Editing an antibody against ribosomal protein uL23

The target was uL23, a protein of the large ribosomal subunit, from Saganbacteria. The sequence used may cover just one domain of it.

Target sequence: MDLGHVIIEQLVTEKAMTDRALGRYVFKVNLGAPKILIKQAVEKFFKVKVKDVNTTFMRPKLRTTGRSIGRTSRWKKAYVTLQPGQKIQELEA

The binder was an antibody Fv, made of a heavy-chain and a light-chain variable domain.

Starting design: VH: EVQLVESGGGLVQPGGSLRLSCAASGFSISSYKMHWVRQAPGKGLEWVAATYPYAGSTTYADSVKGRFTISADTSKNTAYLQMNSLRAEDTAVYYCARLVDFPPSSEAYWGQGTLVTVSS VL: DIQMTQSPSSLSASVGDRVTITCRASQSVYGFLAWYQQKPGKAPKLLIYSASRLQSGVPSRFSGSRSGTDFTLTISSLQPEDFATYYCQQYYRGVTFGQGTKVEIK

Computed backbone of the complex, before any changes:
């Protein structure tokens, strides 16, 4: 899997912002991405050192658009903890 | 060495159609979002459309939705912009680009552009 | 949609002047902002990405900064080759360009 396909977007919920204060960053990642590739992608694209990666699968949500009912795709959430003193400058408030 | 070469621009009447091509070399278009950006004479840059072949996704500016279709042929490493129902306000230089996008990249590449003139 | 508002739309300056161009996002784009330079008849050229990271080969007189949703491109000492139009581009959600700032010789 190409490293450019690993990270889909960053998550910016209120909980995700609290985690950033603890040196932990939350991303939506490719379902097929193993932790080692997530670590490599974050280190490459944000120029940081990663200490640890934890992942969780997220359930599809139902949604209604007009008269149709559909659901969002299944997706993977990654919690990325940086080495001490590291920050992802692009994600700082 | 990365290169993007646009082709297919020209003069067309209102209501007509054109297909633009963007031949890419030095990278695989399957790995990056490919963008079309236009610039009317004397005006600023306006984003038009994007395709991300890996995710199978396309997005469009509101001004072109329903009239333009972006696509990619990864076997030819070429992106396309099919422009239908052309209007005078579509007159612009059309650039194919690999923009700075998410995840952050230190690189952006632009073609030299192809002129589309919509006039009766 | 995220709108990018540049100011000023144009400015006149002399060689050696310090030039500041601002770009404001209609909502947070975090640090996902790029600056491009475009000369007449040419395609745009990347100057800065991630709000403040200088592209390789770009002179150090160019710098970028961020304060919340306000972004600034600074040219510390304007050179003859810097007379051009400058665009910001957000890439947090989709792509949006500012309307451009033309820097002209006084």

The site brought together distant stretches of the target chain. It included the N-terminal segment from His5 to Val12, the nearby Phe27 and Asn30, a helix ending in Phe45 and Phe46, and the C-terminal tail from Gln89 to Ala93. Residues are numbered sequentially along each chain, not by an antibody numbering scheme.

All structures and binding outcomes here were computed, and none has been measured. Each mutant was built from, and compared with, the best design up to that point, called the template.

1. The first mutant combined heavy-chain Tyr52 to Asp, heavy-chain Tyr54 to Pro and light-chain Ser50 to Thr. The prediction flagged a large loss of affinity. In the template, heavy-chain Tyr52 only grazed the target's Gly4 and His5, while its CDR-H2 neighbour Tyr54 lay against His5 and hydrogen-bonded to Asn30. Light-chain Ser50, in CDR-L2, touched and hydrogen-bonded to the target's Glu90. The mutant could not be placed reliably on the target. Removing two aromatic rings from one loop may have been costly, but no single edit could be blamed, and all three were dropped.

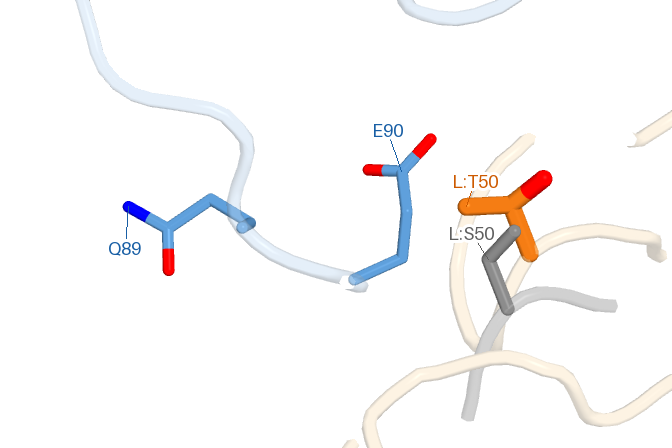
Light-chain Ser50 to Thr beside the target's Gln89 and Glu90, with the old side chain in gray, the new one in orange and target residues in blue. These views use one predicted model apiece and draw its polar contacts as dashes; a bond that most other predictions lack is treated as absent in the text.

2. Next came heavy-chain Asp101 to Thr, heavy-chain Ala108 to Ser and light-chain Phe32 to Leu. According to the structural model, this set increased binding. Neither heavy-chain position, both in CDR-H3, made lasting contact with the target before or after. In CDR-L1, Phe32 had touched the target's Gln10, Phe46, Glu90 and Leu91, and the smaller Leu kept only Glu90 and Leu91. Meanwhile, heavy-chain Phe102 gained contact with the target's Phe27, and light-chain Tyr30 with Ala93. A slimmer side chain may have let these neighbours settle closer, though the edits were never tested separately. All three were carried into the new template.

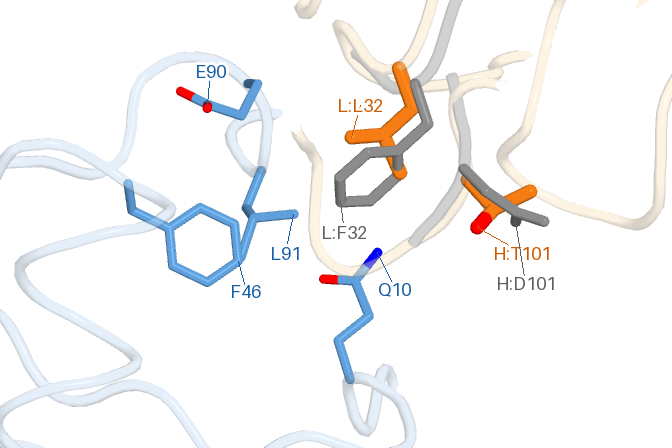
Light-chain Phe32 to Leu and heavy-chain Asp101 to Thr, with the target's Gln10, Phe46, Glu90 and Leu91.

3. Light-chain Arg53 to Gln, in CDR-L2, was predicted to weaken binding. The arginine had formed a salt bridge with the target's Glu90, hydrogen-bonded to the backbone of Phe46 and rested against Lys47. Glutamine held on to none of these. It can still donate hydrogen bonds, but it is shorter and neutral, so this spot probably called for both the reach and the positive charge of arginine. The template kept Arg53.

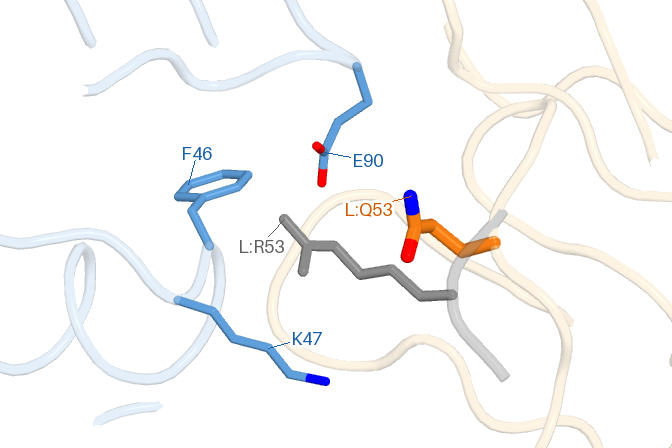
Light-chain Arg53 to Gln, with the target's Phe46, Lys47 and Glu90.

4. For heavy-chain Ser106 to Gly, the calculation pointed to a gain in affinity. Neither residue made consistent contact with the target, so the contacts did not explain the result. Glycine allows backbone angles that other residues disfavour, and it may have helped CDR-H3 present the nearby Phe102, Pro103 and Pro104 to the target. Gly106 joined the template.

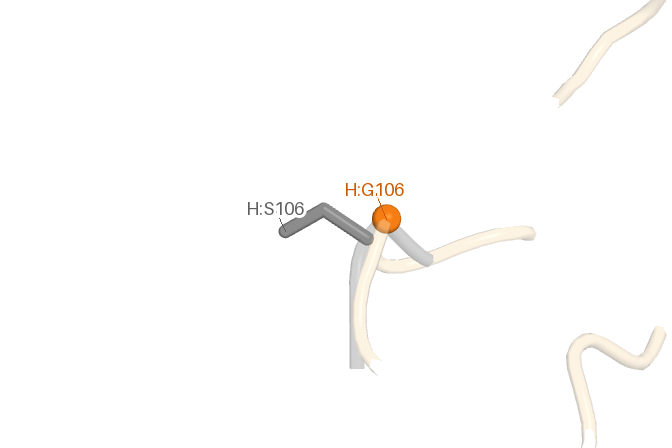
Heavy-chain Ser106 to Gly, with no target residue close enough to be drawn.

5. In the structural model, light-chain Val95 to Thr left binding about the same. This CDR-L3 position had no persistent contact with the target in either form. Threonine has nearly the shape of valine, with a hydroxyl in place of one methyl group, and the added polarity apparently mattered little here. The template retained Val95.

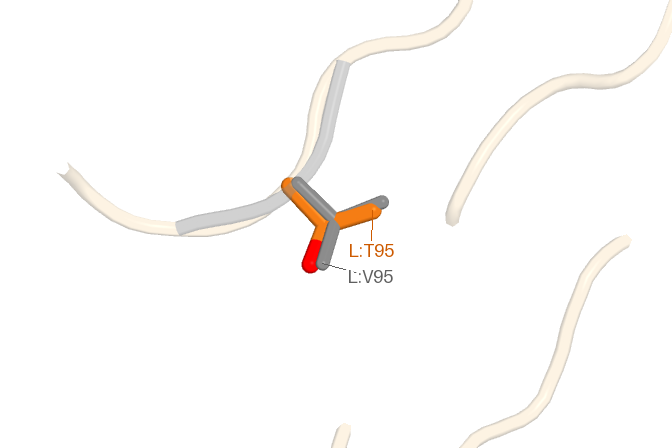
Light-chain Val95 to Thr, with no target residue within drawing range.

6. Heavy-chain Phe102 to Leu weakened predicted binding severely. From CDR-H3, the phenylalanine had nestled among the target's Ile7, Ile8, Glu9, Phe27 and Phe46. With leucine, no dependable binding pose emerged. Leucine is also hydrophobic, but it is smaller and lacks a flat ring, so it probably could not span this patch or pack as well against the target's own aromatic residues. Phe102 stayed.

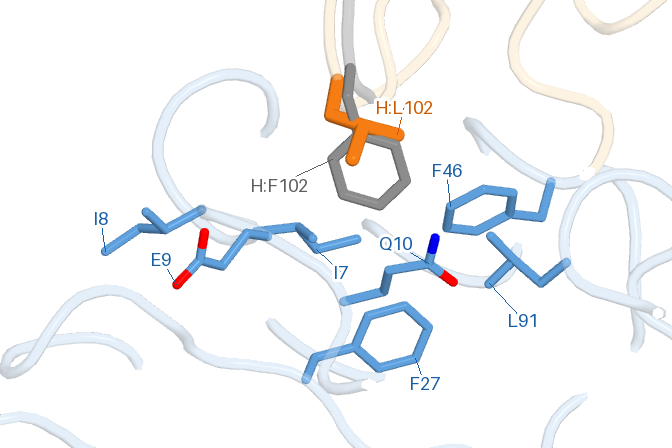
Heavy-chain Phe102 to Leu among the target's Ile7, Ile8, Glu9, Gln10, Phe27, Phe46 and Leu91.

7. Light-chain Tyr91 to Phe came back with a predicted affinity gain. The edit removed a hydroxyl from a CDR-L3 residue that had no stable target contact before or after. Elsewhere, light-chain Ser50 lost its hydrogen bond to the target's Glu90, though it still touched that residue. The contacts offered no reason for the gain, which may have come from packing within the antibody. Phe91 was carried forward.

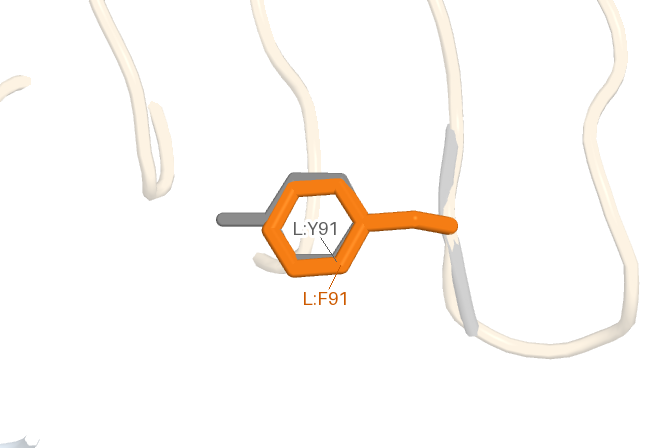
Light-chain Tyr91 to Phe, with no target residue near enough to appear.

8. According to the model, heavy-chain Ser31 to Tyr decreased binding sharply. This CDR-H1 serine had hydrogen-bonded through its backbone to the target's His5. The tyrosine instead lay against Val12 and Met17, and the antibody shifted on the target. Heavy-chain Tyr54 lost its hydrogen bond to the target's Asn30, heavy-chain Phe102 lost contact with Gln10, and light-chain Tyr30 lost Glu92. The bulky ring seemed to gain its new contacts at the expense of the wider fit, and the edit was discarded.

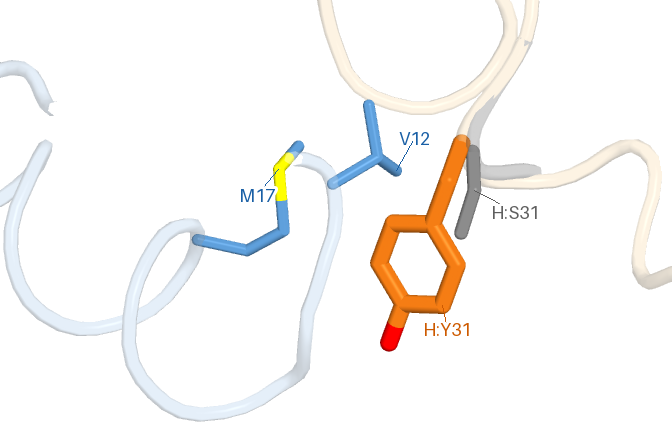
Heavy-chain Ser31 to Tyr near the target's Val12 and Met17, with the old binder laid onto the new pose.

9. Light-chain Tyr30 to Val, in CDR-L1, was computed to weaken binding. Tyrosine had stretched from the target's Val12 to Leu91, Glu92 and Ala93 in the tail. Valine kept Leu91 and Glu92 and picked up Glu90, but lost Val12 and Ala93. The short side chain was probably unable to bridge the two parts of the site as the ring had. Tyr30 remained in the template.

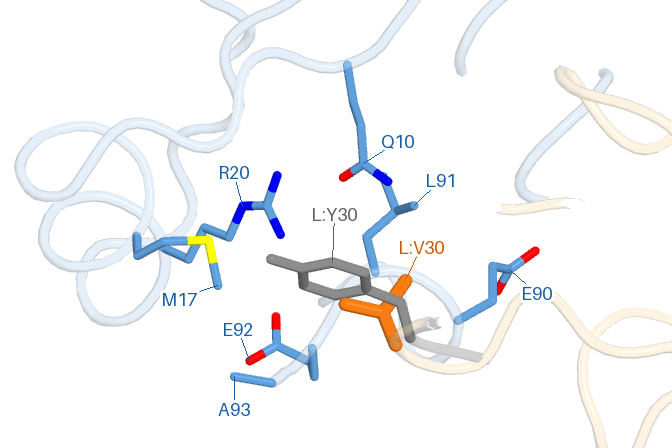
Light-chain Tyr30 to Val, with target residues including Gln10, Glu90, Leu91, Glu92 and Ala93.

10. For light-chain Gly31 to Glu, the forecast was a large affinity loss. The glycine, also in CDR-L1, had made a backbone-to-backbone hydrogen bond with the target's Glu90, and the mutant had no trustworthy pose. Such a bond requires the two main chains to come close. Glutamate may have crowded that approach, strained the loop or repelled Glu90, and this one substitution could not distinguish among those causes. Gly31 was kept.

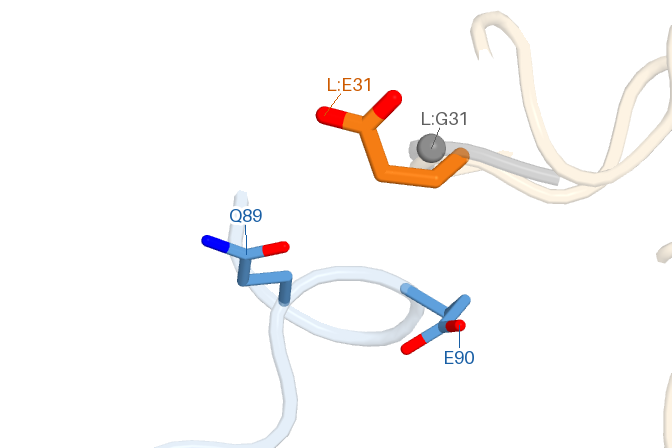
Light-chain Gly31 to Glu beside the target's Gln89 and Glu90.

11. Heavy-chain Phe102 to Leu was tried again, now on the template carrying light-chain Phe91. The model once more showed a steep decrease in binding. Here the ring had contacted the target's Gln10 as well as Ile7, Ile8, Glu9, Phe27 and Phe46, and the leucine version again could not be positioned with confidence. The repeat supported the idea that hydrophobicity alone was not enough at this position, and the template was unchanged.

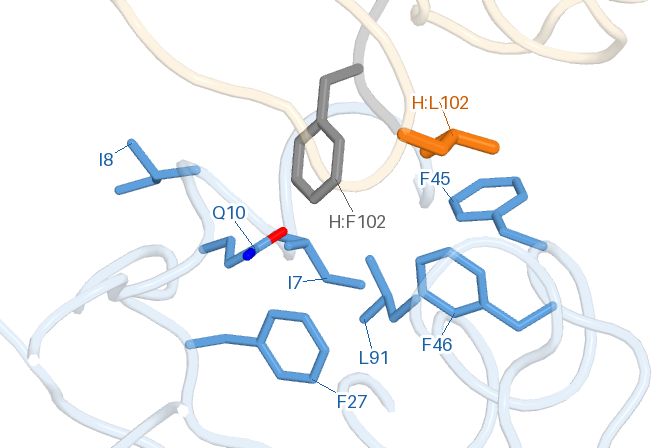
Heavy-chain Phe102 to Leu, with the target's Ile7, Ile8, Gln10, Phe27, Phe45, Phe46 and Leu91.

12. Heavy-chain Tyr54 to Phe, heavy-chain Phe102 to Ile and light-chain Tyr30 to Phe together weakened predicted binding greatly. No reliable complex was obtained. The first edit removed the hydroxyl from the residue that hydrogen-bonded to the target's Asn30, the second took the ring out of the patch around Ile7, Phe27 and Phe46, and the third removed the hydroxyl from the residue spanning Val12 and the tail. Given the leucine results, Ile102 was a plausible culprit, but the two Tyr to Phe edits could not be judged individually. None was kept.

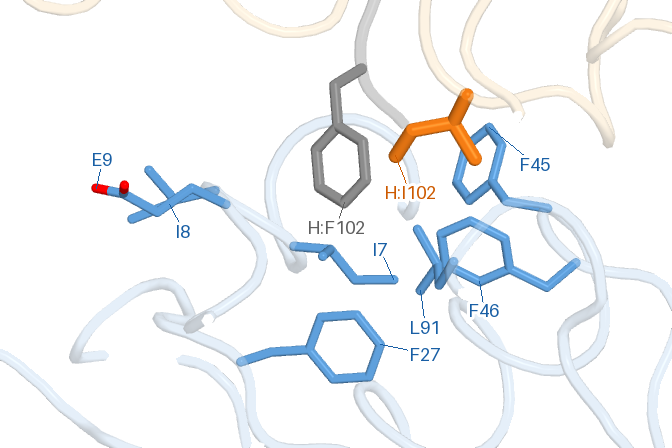
Heavy-chain Phe102 to Ile, with the mutant laid onto the earlier design's pose among target residues including Ile7, Ile8, Glu9, Phe27 and Phe46.

13. Heavy-chain Tyr54 to His was flagged for a large predicted drop in affinity. Tyrosine had leaned on the target's His5 while hydrogen-bonding to Asn30, whereas the histidine mutant gave no convincing pose. Histidine is aromatic and can form hydrogen bonds, but its ring is smaller and its polar atoms sit closer to the backbone. It probably could not serve both target residues at once, and Tyr54 stayed.

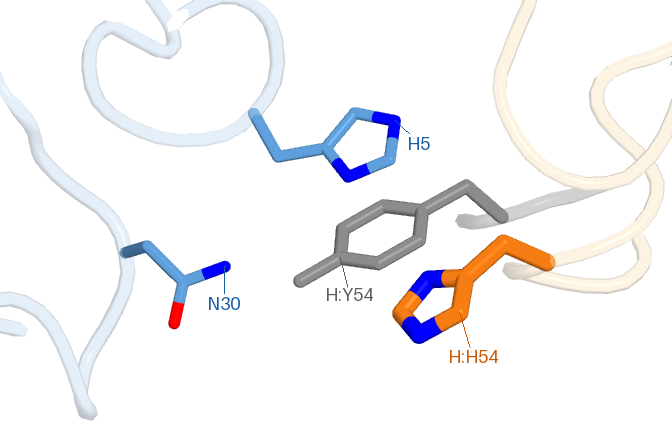
Heavy-chain Tyr54 to His near the target's His5 and Asn30, with the mutant laid onto the earlier design's pose.

14. This mutant carried heavy-chain Tyr54 to Asn, heavy-chain Pro104 to Ile and light-chain Ser50 to Asn. According to the model, binding fell substantially. In the template, these residues had met the target's His5 and Asn30, its Phe46, and its Glu90, respectively, but the mutant's placement was too uncertain to read contacts from. Proline both restrains a loop and fits well against aromatic rings, so replacing it may have added to the cost of losing Tyr54. The effects could not be separated, and all three edits were set aside.

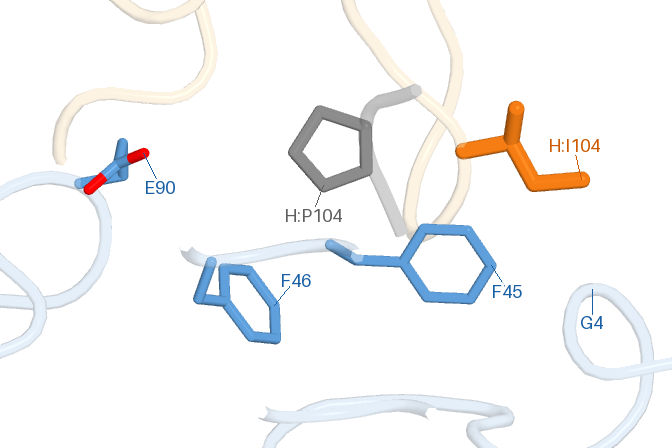
Heavy-chain Pro104 to Ile, with the target's Gly4, Phe45, Phe46 and Glu90.

15. Heavy-chain Tyr54 to Glu, on its own, was predicted to weaken binding. Glutamate only brushed the target's His5 and made no hydrogen bond to Asn30. Heavy-chain Tyr52 gained firmer contact with His5, which may have partly compensated. The contacts did not reveal why the loss was milder than with histidine, but both results suggested that tyrosine's combination of a broad ring and a distant hydroxyl suited this position. The template kept it.

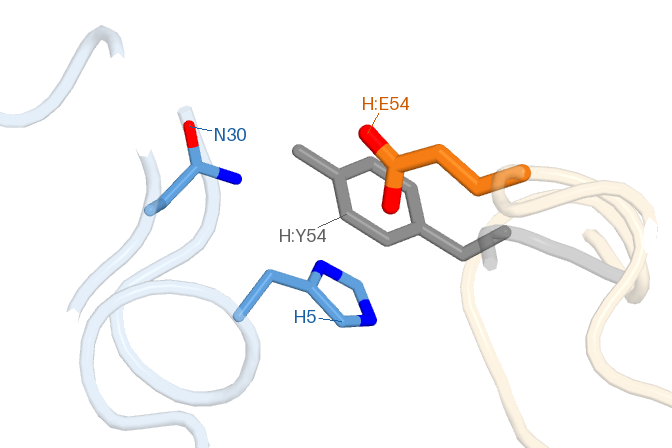
Heavy-chain Tyr54 to Glu, with the target's His5 and Asn30.

16. For heavy-chain Tyr52 to Trp, the prediction was a large loss of affinity. Where tyrosine had only skimmed the target's Gly4 and His5, tryptophan pressed against His5. However, heavy-chain Phe102 lost contact with the target's Gln10, light-chain Tyr30 lost Glu92 and light-chain Leu32 lost Leu91. As with heavy-chain Ser31 to Tyr, extra bulk at this edge of the interface appeared to loosen the fit elsewhere. The edit was not adopted.

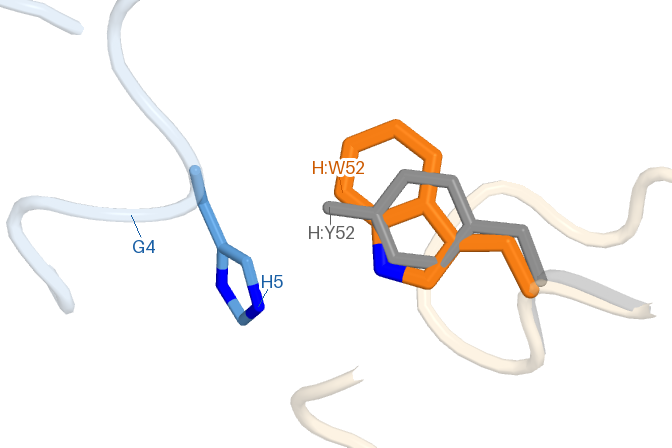
Heavy-chain Tyr52 to Trp beside the target's Gly4 and His5.

The best design overall was mutant 7, whose predicted binding was far better than that of the starting design and whose modelled interface was confident. It carried heavy-chain Asp101 to Thr, Ser106 to Gly and Ala108 to Ser, along with light-chain Phe32 to Leu and Tyr91 to Phe. Of these positions, only light-chain 32 was in steady contact with the target.

Final design: VH: EVQLVESGGGLVQPGGSLRLSCAASGFSISSYKMHWVRQAPGKGLEWVAATYPYAGSTTYADSVKGRFTISADTSKNTAYLQMNSLRAEDTAVYYCARLVTFPPSGESYWGQGTLVTVSS VL: DIQMTQSPSSLSASVGDRVTITCRASQSVYGLLAWYQQKPGKAPKLLIYSASRLQSGVPSRFSGSRSGTDFTLTISSLQPEDFATYYCQQFYRGVTFGQGTKVEIK

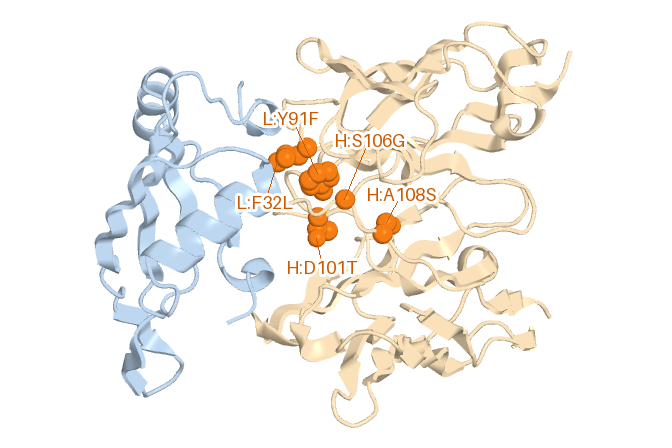
The whole final complex, with the target in pale blue, the binder in pale orange and the side chains that differ from the start as orange spheres.

For this target, the predictions favoured a binder that held three neighbouring areas. At the hydrophobic patch around the target's Ile7, Phe27 and Phe46, they favoured the aromatic ring of heavy-chain Phe102, with heavy-chain Pro103, Pro104 and Ser105 covering Phe45 and Phe46 alongside it. At the target's His5 and Asn30, they favoured heavy-chain Tyr54 for packing and hydrogen bonding, with a small Ser31 nearby. Along the target's tail, they favoured a large ring at light-chain 30, glycine at 31 for the close backbone approach, and a long, positive Arg53 to pair with Glu90. Light-chain Leu32 also rested on the tail, and the framework residue light-chain Arg66 hydrogen-bonded to the backbone of the target's Glu92.

The predictions argued against shrinking those aromatic anchors, neutralising light-chain Arg53, placing an acidic side chain at light-chain 31, or adding bulk at heavy-chain 31 or 52. They favoured keeping the main contacts intact and making modest edits around them, in CDR-H3 and the light-chain loops.